The target was UPF0102 protein BVG79_00261 from Rhodobacterales, possibly just one domain of it: MTNGLRNTLQGAAAEDAVLRHYQALGANLLHRRWRGAGAEIDLILQHADLTLFVEVKSAPTFDRAAFALSPAQAQRIIRAADSYMAGRLQPTRLDLALVDGQGHVRVIENAFFI

The starting binder was an antibody Fv: VH: EVQLVESGGGLVKPGGSLKLSCTASGFIVRLHDMSWVRQTPEKRLEWVAFIRNYGGATYYPDTVKGRFTISRDNAENTLYLQMSSLKSEDTAIYYCARRDESGLKYWGLGTTLTVSS VL: DIQMTQSPSSLSASLGGRVTITCKASQDIDKYLAWYQHKPGKGPRLLIHYTSTLQPGIPSRFSGSGSGRDYSFSISNLEPEDVATYYCLQSDNYYSFGAGTKLELK

The predicted pose of the binder on its target:
Amino acid sequence: MTNGLRNTLQGAAAEDAVLRHYQALGANLLHRRWRGAGAEIDLILQHADLTLFVEVKSAPTFDRAAFALSPAQAQRIIRAADSYMAGRLQPTRLDLALVDGQGHVRVIENAFFI
Amino acid sequence: EVQLVESGGGLVKPGGSLKLSCTASGFIVRLHDMSWVRQTPEKRLEWVAFIRNYGGATYYPDTVKGRFTISRDNAENTLYLQMSSLKSEDTAIYYCARRDESGLKYWGLGTTLTVSS
Amino acid sequence: DIQMTQSPSSLSASLGGRVTITCKASQDIDKYLAWYQHKPGKGPRLLIHYTSTLQPGIPSRFSGSGSGRDYSFSISNLEPEDVATYYCLQSDNYYSFGAGTKLELK
Repeated sequence: MTNGLRNTLQGAAAEDAVLRHYQALGANLLHRRWRGAGAEIDLILQHADLTLFVEVKSAPTFDRAAFALSPAQAQRIIRAADSYMAGRLQPTRLDLALVDGQGHVRVIENAFFI
Repeated sequence: EVQLVESGGGLVKPGGSLKLSCTASGFIVRLHDMSWVRQTPEKRLEWVAFIRNYGGATYYPDTVKGRFTISRDNAENTLYLQMSSLKSEDTAIYYCARRDESGLKYWGLGTTLTVSS
Repeated sequence: DIQMTQSPSSLSASLGGRVTITCKASQDIDKYLAWYQHKPGKGPRLLIHYTSTLQPGIPSRFSGSGSGRDYSFSISNLEPEDVATYYCLQSDNYYSFGAGTKLELK
């Protein structure tokens, strides 16, 4: 079994866990794995008038999951989110969702400000 | 408490340039979407610039695109509007505003730009 | 670019009365519309966002409604502090303000 296939299946499960987390808070899914401006956004959600862009990272621990987001990837996700919104000036937020080895979810809101 | 204080307005001849400043207190400018809005002598409100908190993407209406640049300075906690190729139609009171989840909620008192020969 | 047609341009009304201001968008703006109050020497004040949601501290005598392209704003039980100019603002595609409505008391 290749690491690439195993990582793909684990990534989808992590995304499902994160989606359920946000849905329990009242958010609705708009898009999954949306592509634009040369990048992919894992989840795009709507909560009232707020549009949420969520990057999902998983690892055995939350600390390791948080470390997996590189500055270069963060910049690409920011550009993709801007492309998705185009000229729409509604409220937006970029979140980092972390999934540990037990499937627990922790969200860092507004995580893309550096 | 959130406060926004605009400055840098004045009298400028057509074709000139001017940089407006908006100094913020009670919050960190980089963490919020920010905007410049002007009130013309005819009492119209016109949006002129917007900057996203994340990534700093900027947006402008066609009337000022290419002439105005919104920017911010984290060290000074200050929002800027650099204006060039000024026209008489740019005469206005210029406000900076912070957007929250409900819209452009926090505003300064404005600074006046007059473009006249 | 979304054009906002605000009506009327001015109103004169009595204390305790009721006024209604409308904004029509040139296209569907999906309820992304706000109402502002503006008095001389001050910054604009946000009253209502997302068509009908009052800001904290804004009295319930202010109200908003609408959908699609057609939006309304009303003030009931008019008070002297309501003398101002009122603007709609759409945020669905960039920002566009209505031309404003100047409210005066008789």

The site centred on a target loop running from Ala86 to Pro91. Its Leu89 lay against H:Trp47, H:Phe50, H:Tyr59 and L:Tyr95, while its backbone made hydrogen bonds to both antibody chains. CDR-H2 also reached Ile78 and Asp82 on a helix, Leu94 on a strand and Phe113 near the C-terminus, and light-chain tyrosines touched Asp49.

H: and L: mark the binder's heavy and light chains, and residues without a prefix belong to the target. Numbering is sequential along each chain and follows no antibody scheme. Every structure and binding effect here was predicted by computation, not measured. Each step edited the running best, initially the starting design.

The first step was H:Phe50Glu, in CDR-H2. Judged against the running best, this variant's predicted hold on the target was far looser. The phenylalanine ring had rested against Leu89, and with glutamate no reliable model of the complex emerged. A likely reason is that a charged carboxylate is costly to bury beside a leucine and offers little nonpolar surface in return.

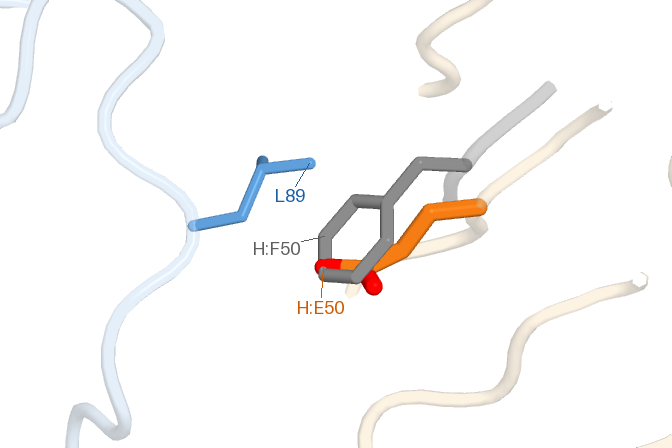
H:Phe50Glu beside Leu89, with the old side chain in gray, the new one in orange and the target in blue. Here and below, any dashes link polar atoms that lie close in one sampled model; the description keeps to bonds found in a majority of the models.

The H:Arg52Lys variant of the binder lost predicted affinity. This CDR-H2 arginine had hydrogen-bonded to the backbone of Arg88 and Gln90, whereas the lysine version could not be placed with confidence. Lysine keeps the positive charge, so the loss suggested a need for arginine's flat guanidinium group, which can donate hydrogen bonds in several directions at once.

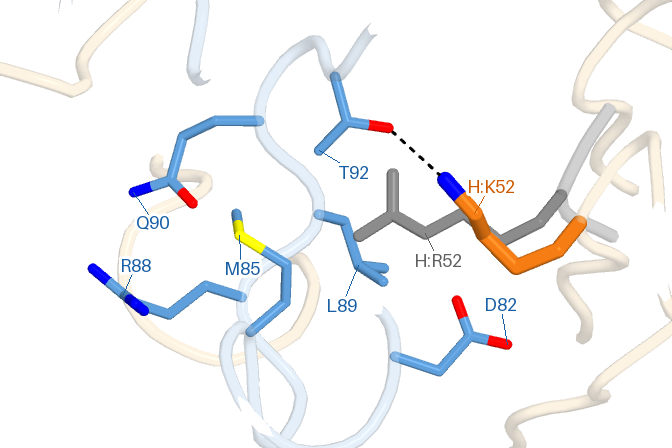
H:Arg52Lys with target residues including Asp82, Arg88 and Gln90.

With the running best as the baseline, H:Tyr54Ile sharply lowered computed affinity for the target. The tyrosine, also in CDR-H2, had lain across Ile78, Leu94 and Phe113, and its replacement left the binding geometry uncertain. Isoleucine is hydrophobic too, but it is shorter and branches near the backbone, so it probably could not span this patch as a ring did.

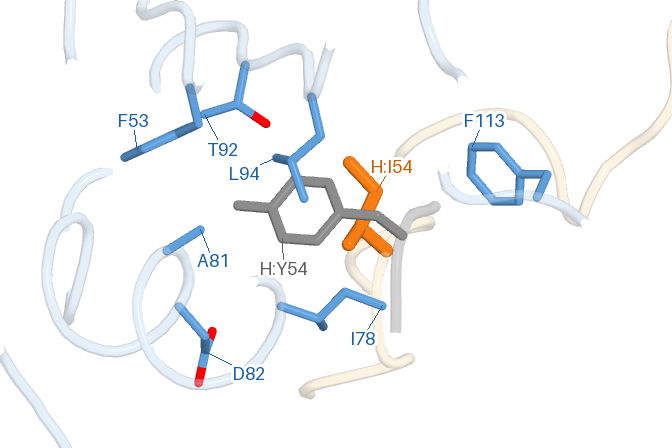
H:Tyr54Ile among target residues including Ile78, Leu94 and Phe113.

Next, H:Asn53Arg was computed against the running best, and the outcome was positive for binding. The asparagine in CDR-H2 had made no lasting contact with the target. Arginine hydrogen-bonded to Asn110 and the Thr92 backbone and leaned on Phe113, presumably thanks to its longer reach.

Its neighbour H:Tyr54 also gained contact with Arg93 and a hydrogen bond to the Leu94 backbone. In exchange, H:Arg52 lost its bond to the Gln90 backbone and H:Tyr59 its packing against Ala86. The edit was carried forward as the new running best.

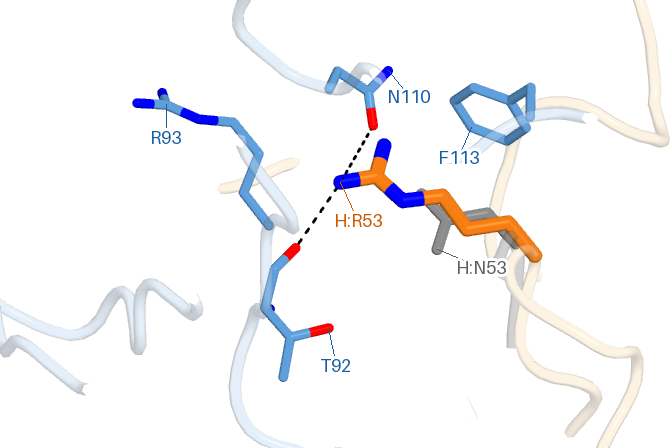
H:Asn53Arg with the target's Thr92, Arg93, Asn110 and Phe113.

Compared with that new running best, the H:Ala57Val variant's modelled grip was much looser. This CDR-H2 alanine had only grazed Asp82, yet valine yielded no dependable complex. So light a contact does not explain the size of the loss, though the extra methyl groups may have crowded the target helix or distorted the binder's loop.

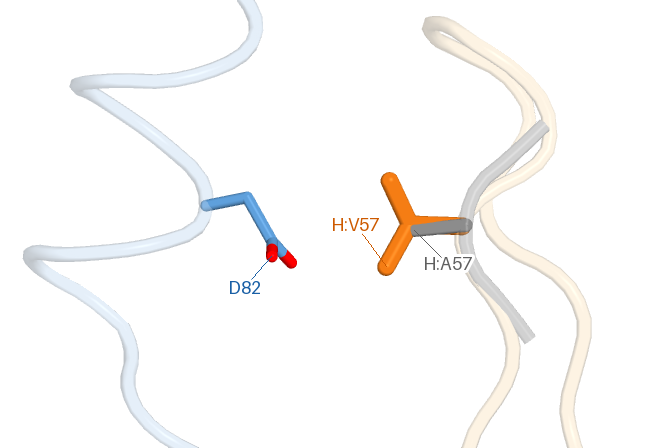
H:Ala57Val next to the target's Asp82.

The H:Arg53Tyr variant was predicted to lose a great deal of affinity. Arginine had linked the Thr92 backbone, Asn110 and Phe113, while tyrosine gave no trustworthy arrangement to inspect. A ring could in principle stack on Phe113, but it seemed a poor substitute for a flexible chain tipped with hydrogen-bond donors.

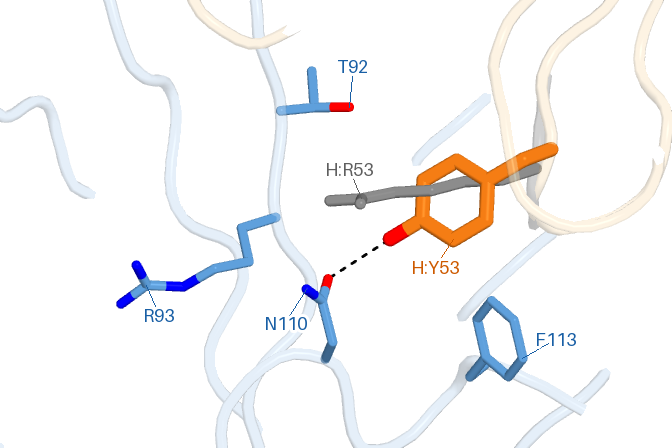
H:Arg53Tyr near Thr92, Arg93, Asn110 and Phe113 of the target.

From the same baseline, H:Arg53His greatly lowered expected affinity. The contacts with Thr92, Asn110 and Phe113 again gave way to an unresolved binding mode. Histidine can form hydrogen bonds, but it is shorter than arginine and mostly neutral. Together with the tyrosine result, this suggested that rigid rings fitted the position badly.

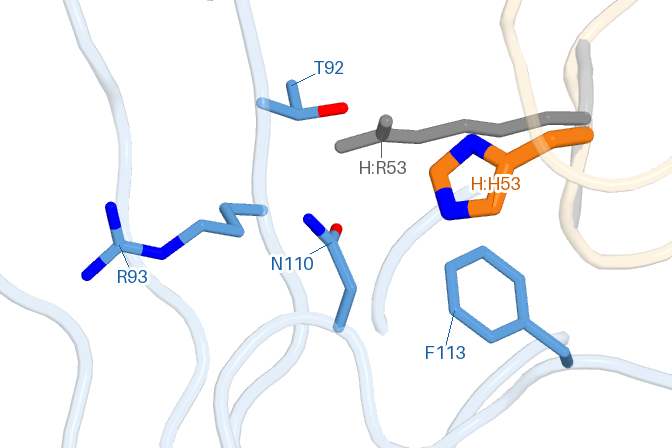
H:Arg53His shown with the target's Thr92, Arg93, Asn110 and Phe113.

H:Tyr54Ile was then computed again, now with H:Arg53 beside it, and came out strongly negative for binding. In this background the tyrosine had touched Ile78, Arg93, Leu94, Phe112 and Phe113, and had hydrogen-bonded to Asn110 and the Leu94 backbone. Isoleucine, which has neither ring nor hydroxyl, once more produced no convincing placement. The neighbouring arginine apparently could not compensate.

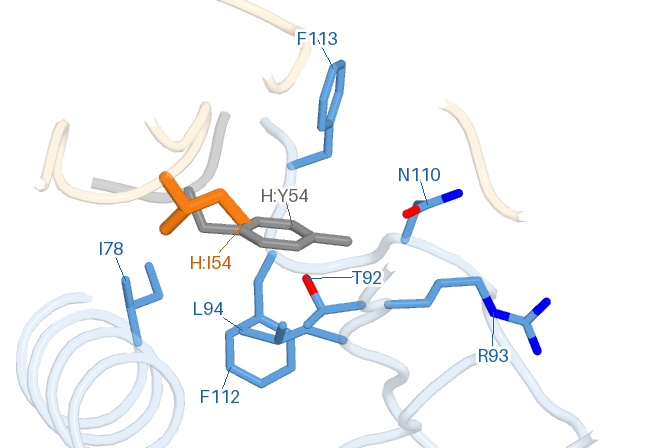
H:Tyr54Ile with target residues including Ile78, Arg93, Leu94, Asn110 and Phe113.

Set against the running best, the H:Phe50Val variant's predicted hold was looser. Valine only brushed Leu89, where phenylalanine had packed against it. H:Tyr59 also came off Leu89, H:Glu101 came off Leu50, and H:Arg52 lost the salt bridge to Asp82 that it had in the running best, although H:Arg99 gained packing on Gln90. Staying nonpolar looked less disruptive than the earlier glutamate, but valine was probably too small to complete the pocket.

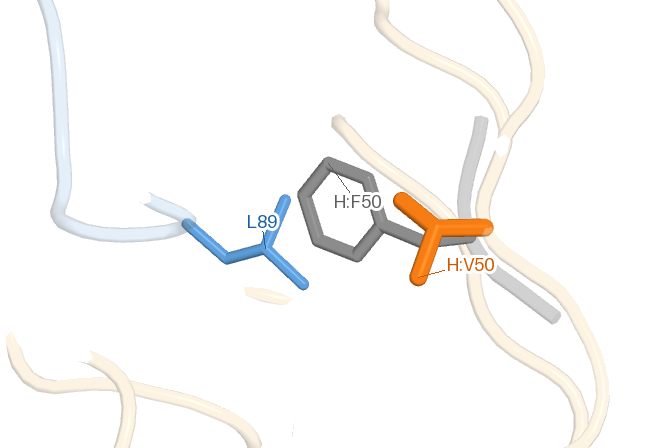
H:Phe50Val beside the target's Leu89.

The H:Arg52Ser variant suffered a large loss of computed affinity. Arginine had paired with Asp82 while bonding to the Arg88 backbone, tying the target's helix and loop to one side chain. With serine, the complex could not be modelled reliably. A short, uncharged residue would be unlikely to do either job.

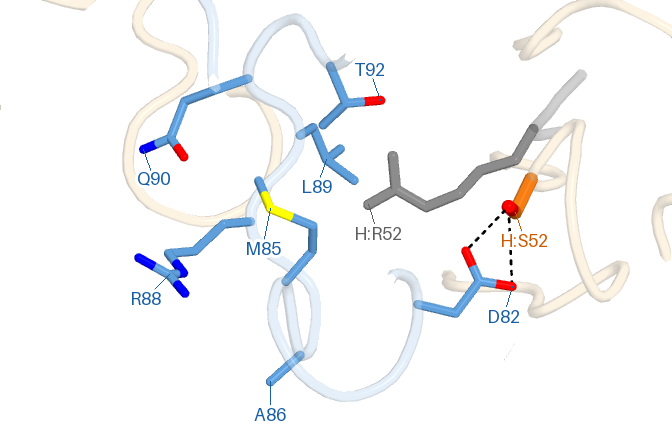
H:Arg52Ser among target residues including Asp82, Met85 and Arg88.

Relative to the running best, H:Arg52Tyr also steeply lowered predicted affinity. The same links to Asp82 and Arg88 were at stake, and no clear binding geometry was found. Since lysine had offered charge and tyrosine offered bulk, the position appeared to need arginine's particular combination of length, charge and donor geometry.

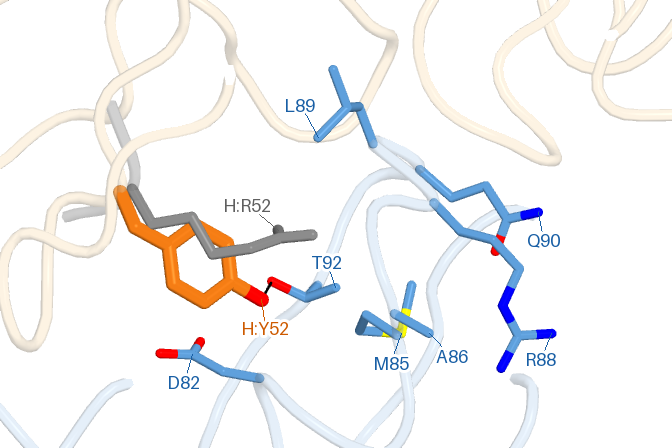
H:Arg52Tyr with target residues including Asp82, Arg88 and Gln90.

When H:Arg53Thr was computed against the running best, the result was negative for binding. Threonine still touched Phe113 but made no hydrogen bond to Thr92 or Asn110, and H:Tyr54 lost its Arg93 contact and its bond to the Leu94 backbone. New packing of H:Arg52 on Met85 and H:Tyr59 on Ala86 did not make up the difference. Much of what arginine had brought was undone, which pointed to its polar reach as the useful feature.

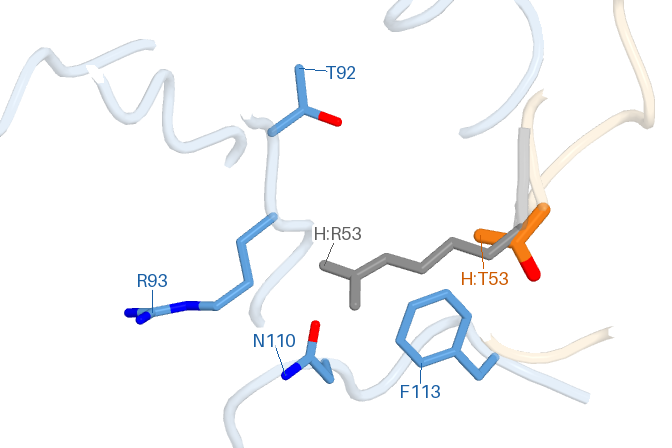
H:Arg53Thr alongside the target's Thr92, Arg93, Asn110 and Phe113.

The next step was L:Asn93Tyr, in CDR-L3. Judged against the running best, its modelled hold on the target was firmer. Asparagine had hardly reached Gly87, whereas tyrosine settled against it, with no contact changes elsewhere. Glycine has no side chain to shield its backbone, so it plausibly offered a flat surface for the ring. The edit joined H:Asn53Arg in the running best.

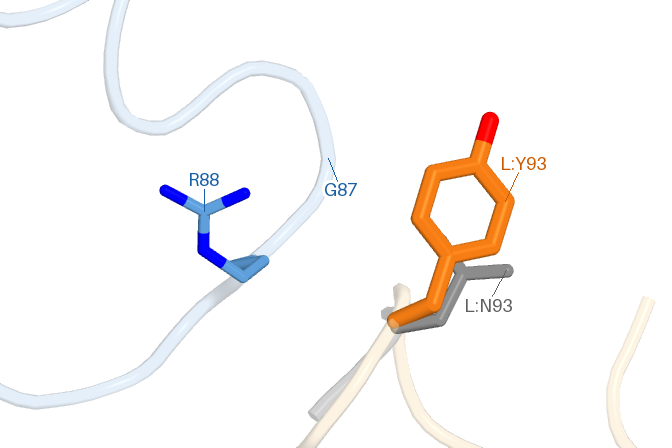
L:Asn93Tyr beside Gly87 and Arg88 of the target.

The H:Tyr59Trp variant lost predicted affinity by a wide margin. At this CDR-H2 position, tryptophan kept tyrosine's packing on Ala86, Gly87 and Leu89 and its bond to the Ala86 backbone, but lost the hydrogen bond to Asp82. H:Arg52 and L:Asp92 even gained hydrogen bonds with Gln90. These contacts do not readily explain so large a drop, although the bigger ring may have strained the fit.

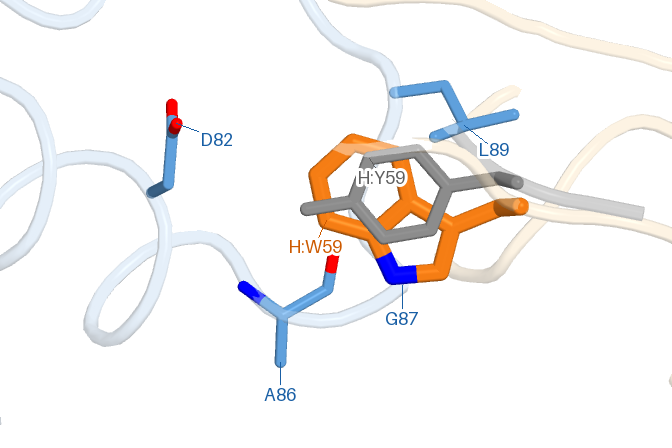
H:Tyr59Trp with the target's Asp82, Ala86, Gly87 and Leu89.

Taking the same running best as the baseline, H:Tyr59Phe lowered expected affinity. Without the hydroxyl, the bonds to Asp82 and the Ala86 backbone disappeared, as did packing on Ala86 and Gly87. The ring kept only Leu89, while the L:Ser91 backbone gained a bond to Gln90. The hydroxyl probably helped seat the ring, and the milder penalty than with tryptophan hinted that ring size mattered too.

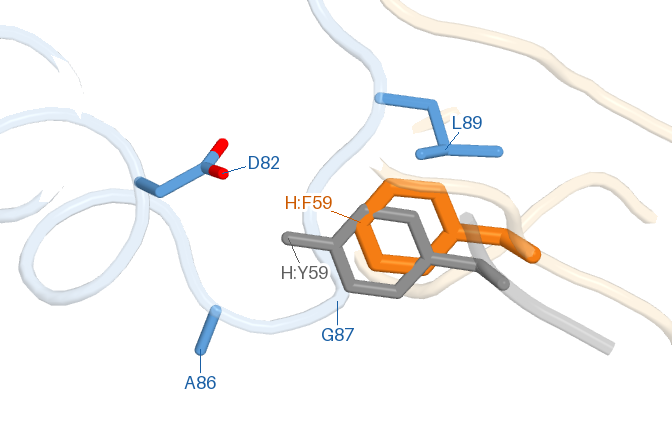
H:Tyr59Phe near Asp82, Ala86, Gly87 and Leu89 of the target.

H:Arg99Gln, in CDR-H3, was computed against the running best and proved strongly positive for binding. Glutamine kept arginine's bond to the Leu89 backbone and its contact with Pro91, but gave up the bond to the Gln90 backbone, which H:Arg52 regained. The framework residue L:His49 began to touch and hydrogen-bond to Asp49. Meanwhile, Asp82 lost its salt bridge with H:Arg52 and its bond with H:Tyr59, and L:Asp92 lost a bond to Gln90.

That mixed exchange does not by itself account for a large gain. One possibility is that a smaller, neutral side chain was easier to bury and let the target settle differently between the chains. The edit was kept in the running best.

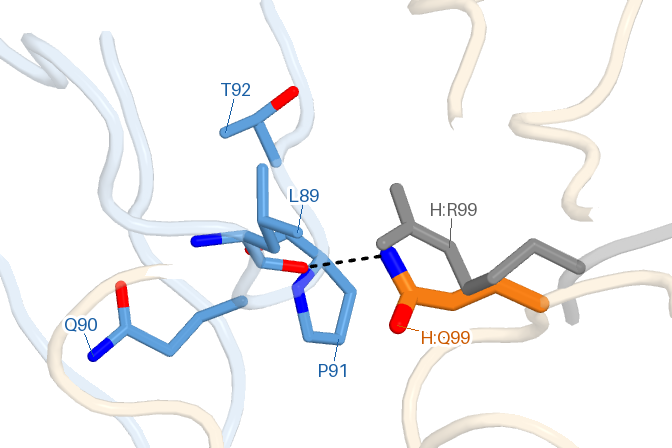
H:Arg99Gln with the target's Leu89, Gln90, Pro91 and Thr92.

Against this running best, the H:Asp100Thr variant's predicted hold was neither noticeably firmer nor looser. Both residues merely skimmed Pro91 from CDR-H3, and a backbone-to-backbone hydrogen bond gained between L:Ser91 and Leu89 brought no clear benefit. The negative charge here seemed to matter little, and the edit was not carried forward.

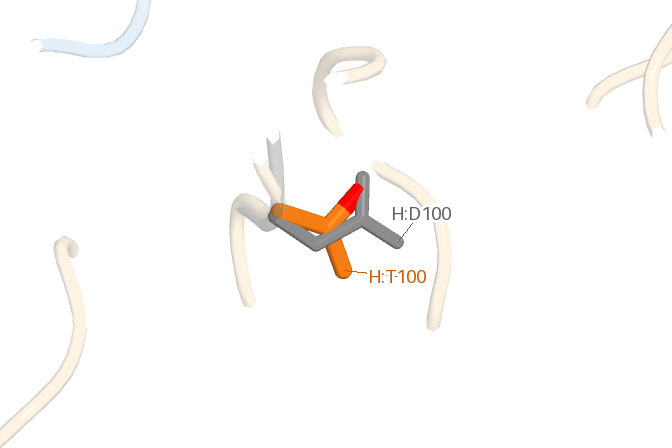
H:Asp100Thr, with no target residue close enough to be drawn.

The best design overall combined H:Asn53Arg, L:Asn93Tyr and H:Arg99Gln. It had a confidently modelled interface and was predicted to bind far better than the start.

Its sequence was: VH: EVQLVESGGGLVKPGGSLKLSCTASGFIVRLHDMSWVRQTPEKRLEWVAFIRRYGGATYYPDTVKGRFTISRDNAENTLYLQMSSLKSEDTAIYYCARQDESGLKYWGLGTTLTVSS VL: DIQMTQSPSSLSASLGGRVTITCKASQDIDKYLAWYQHKPGKGPRLLIHYTSTLQPGIPSRFSGSGSGRDYSFSISNLEPEDVATYYCLQSDYYYSFGAGTKLELK

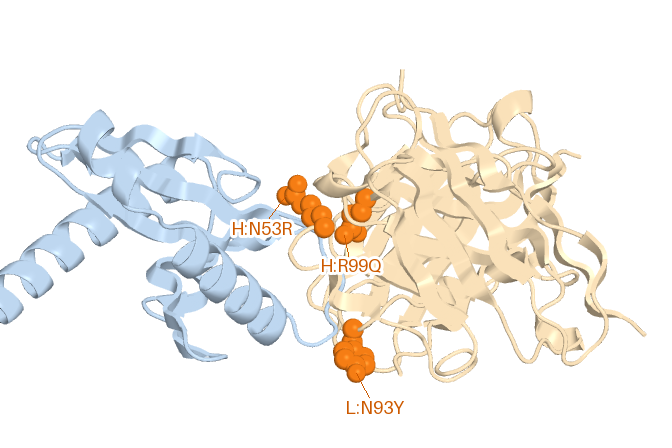
The whole final complex, with the target in pale blue, the binder in pale orange and the side chains of H:Arg53, H:Gln99 and L:Tyr93 as orange spheres.

For this target, the predictions favored an aromatic pocket around Leu89, built from H:Trp47, H:Phe50, H:Tyr59 and L:Tyr95, with L:Tyr93 and L:Tyr94 covering Gly87. They also favored hydrogen-bond donors facing that loop's backbone: arginine at H:52, and neutral glutamine in preference to arginine at H:99. On the adjoining surface, they preferred a long arginine at H:53 to reach Thr92 and Asn110, and a tyrosine at H:54 to span Ile78, Leu94 and Phe113. Light-chain contacts around Gln46 and Asp49 and a salt bridge from H:Glu101 to Arg93 added to the final interface, though no edit tested them directly.

The predictions argued against a small or acidic residue at H:50, rings at H:53, isoleucine at H:54 and valine in place of alanine at H:57. Even conservative-looking swaps, such as lysine at H:52 or another aromatic at H:59, cost predicted affinity. What they rewarded was keeping the pocket intact, choosing a neutral donor beside Pro91, and lengthening side chains at H:53 and L:93, where the original asparagines had made little or no contact.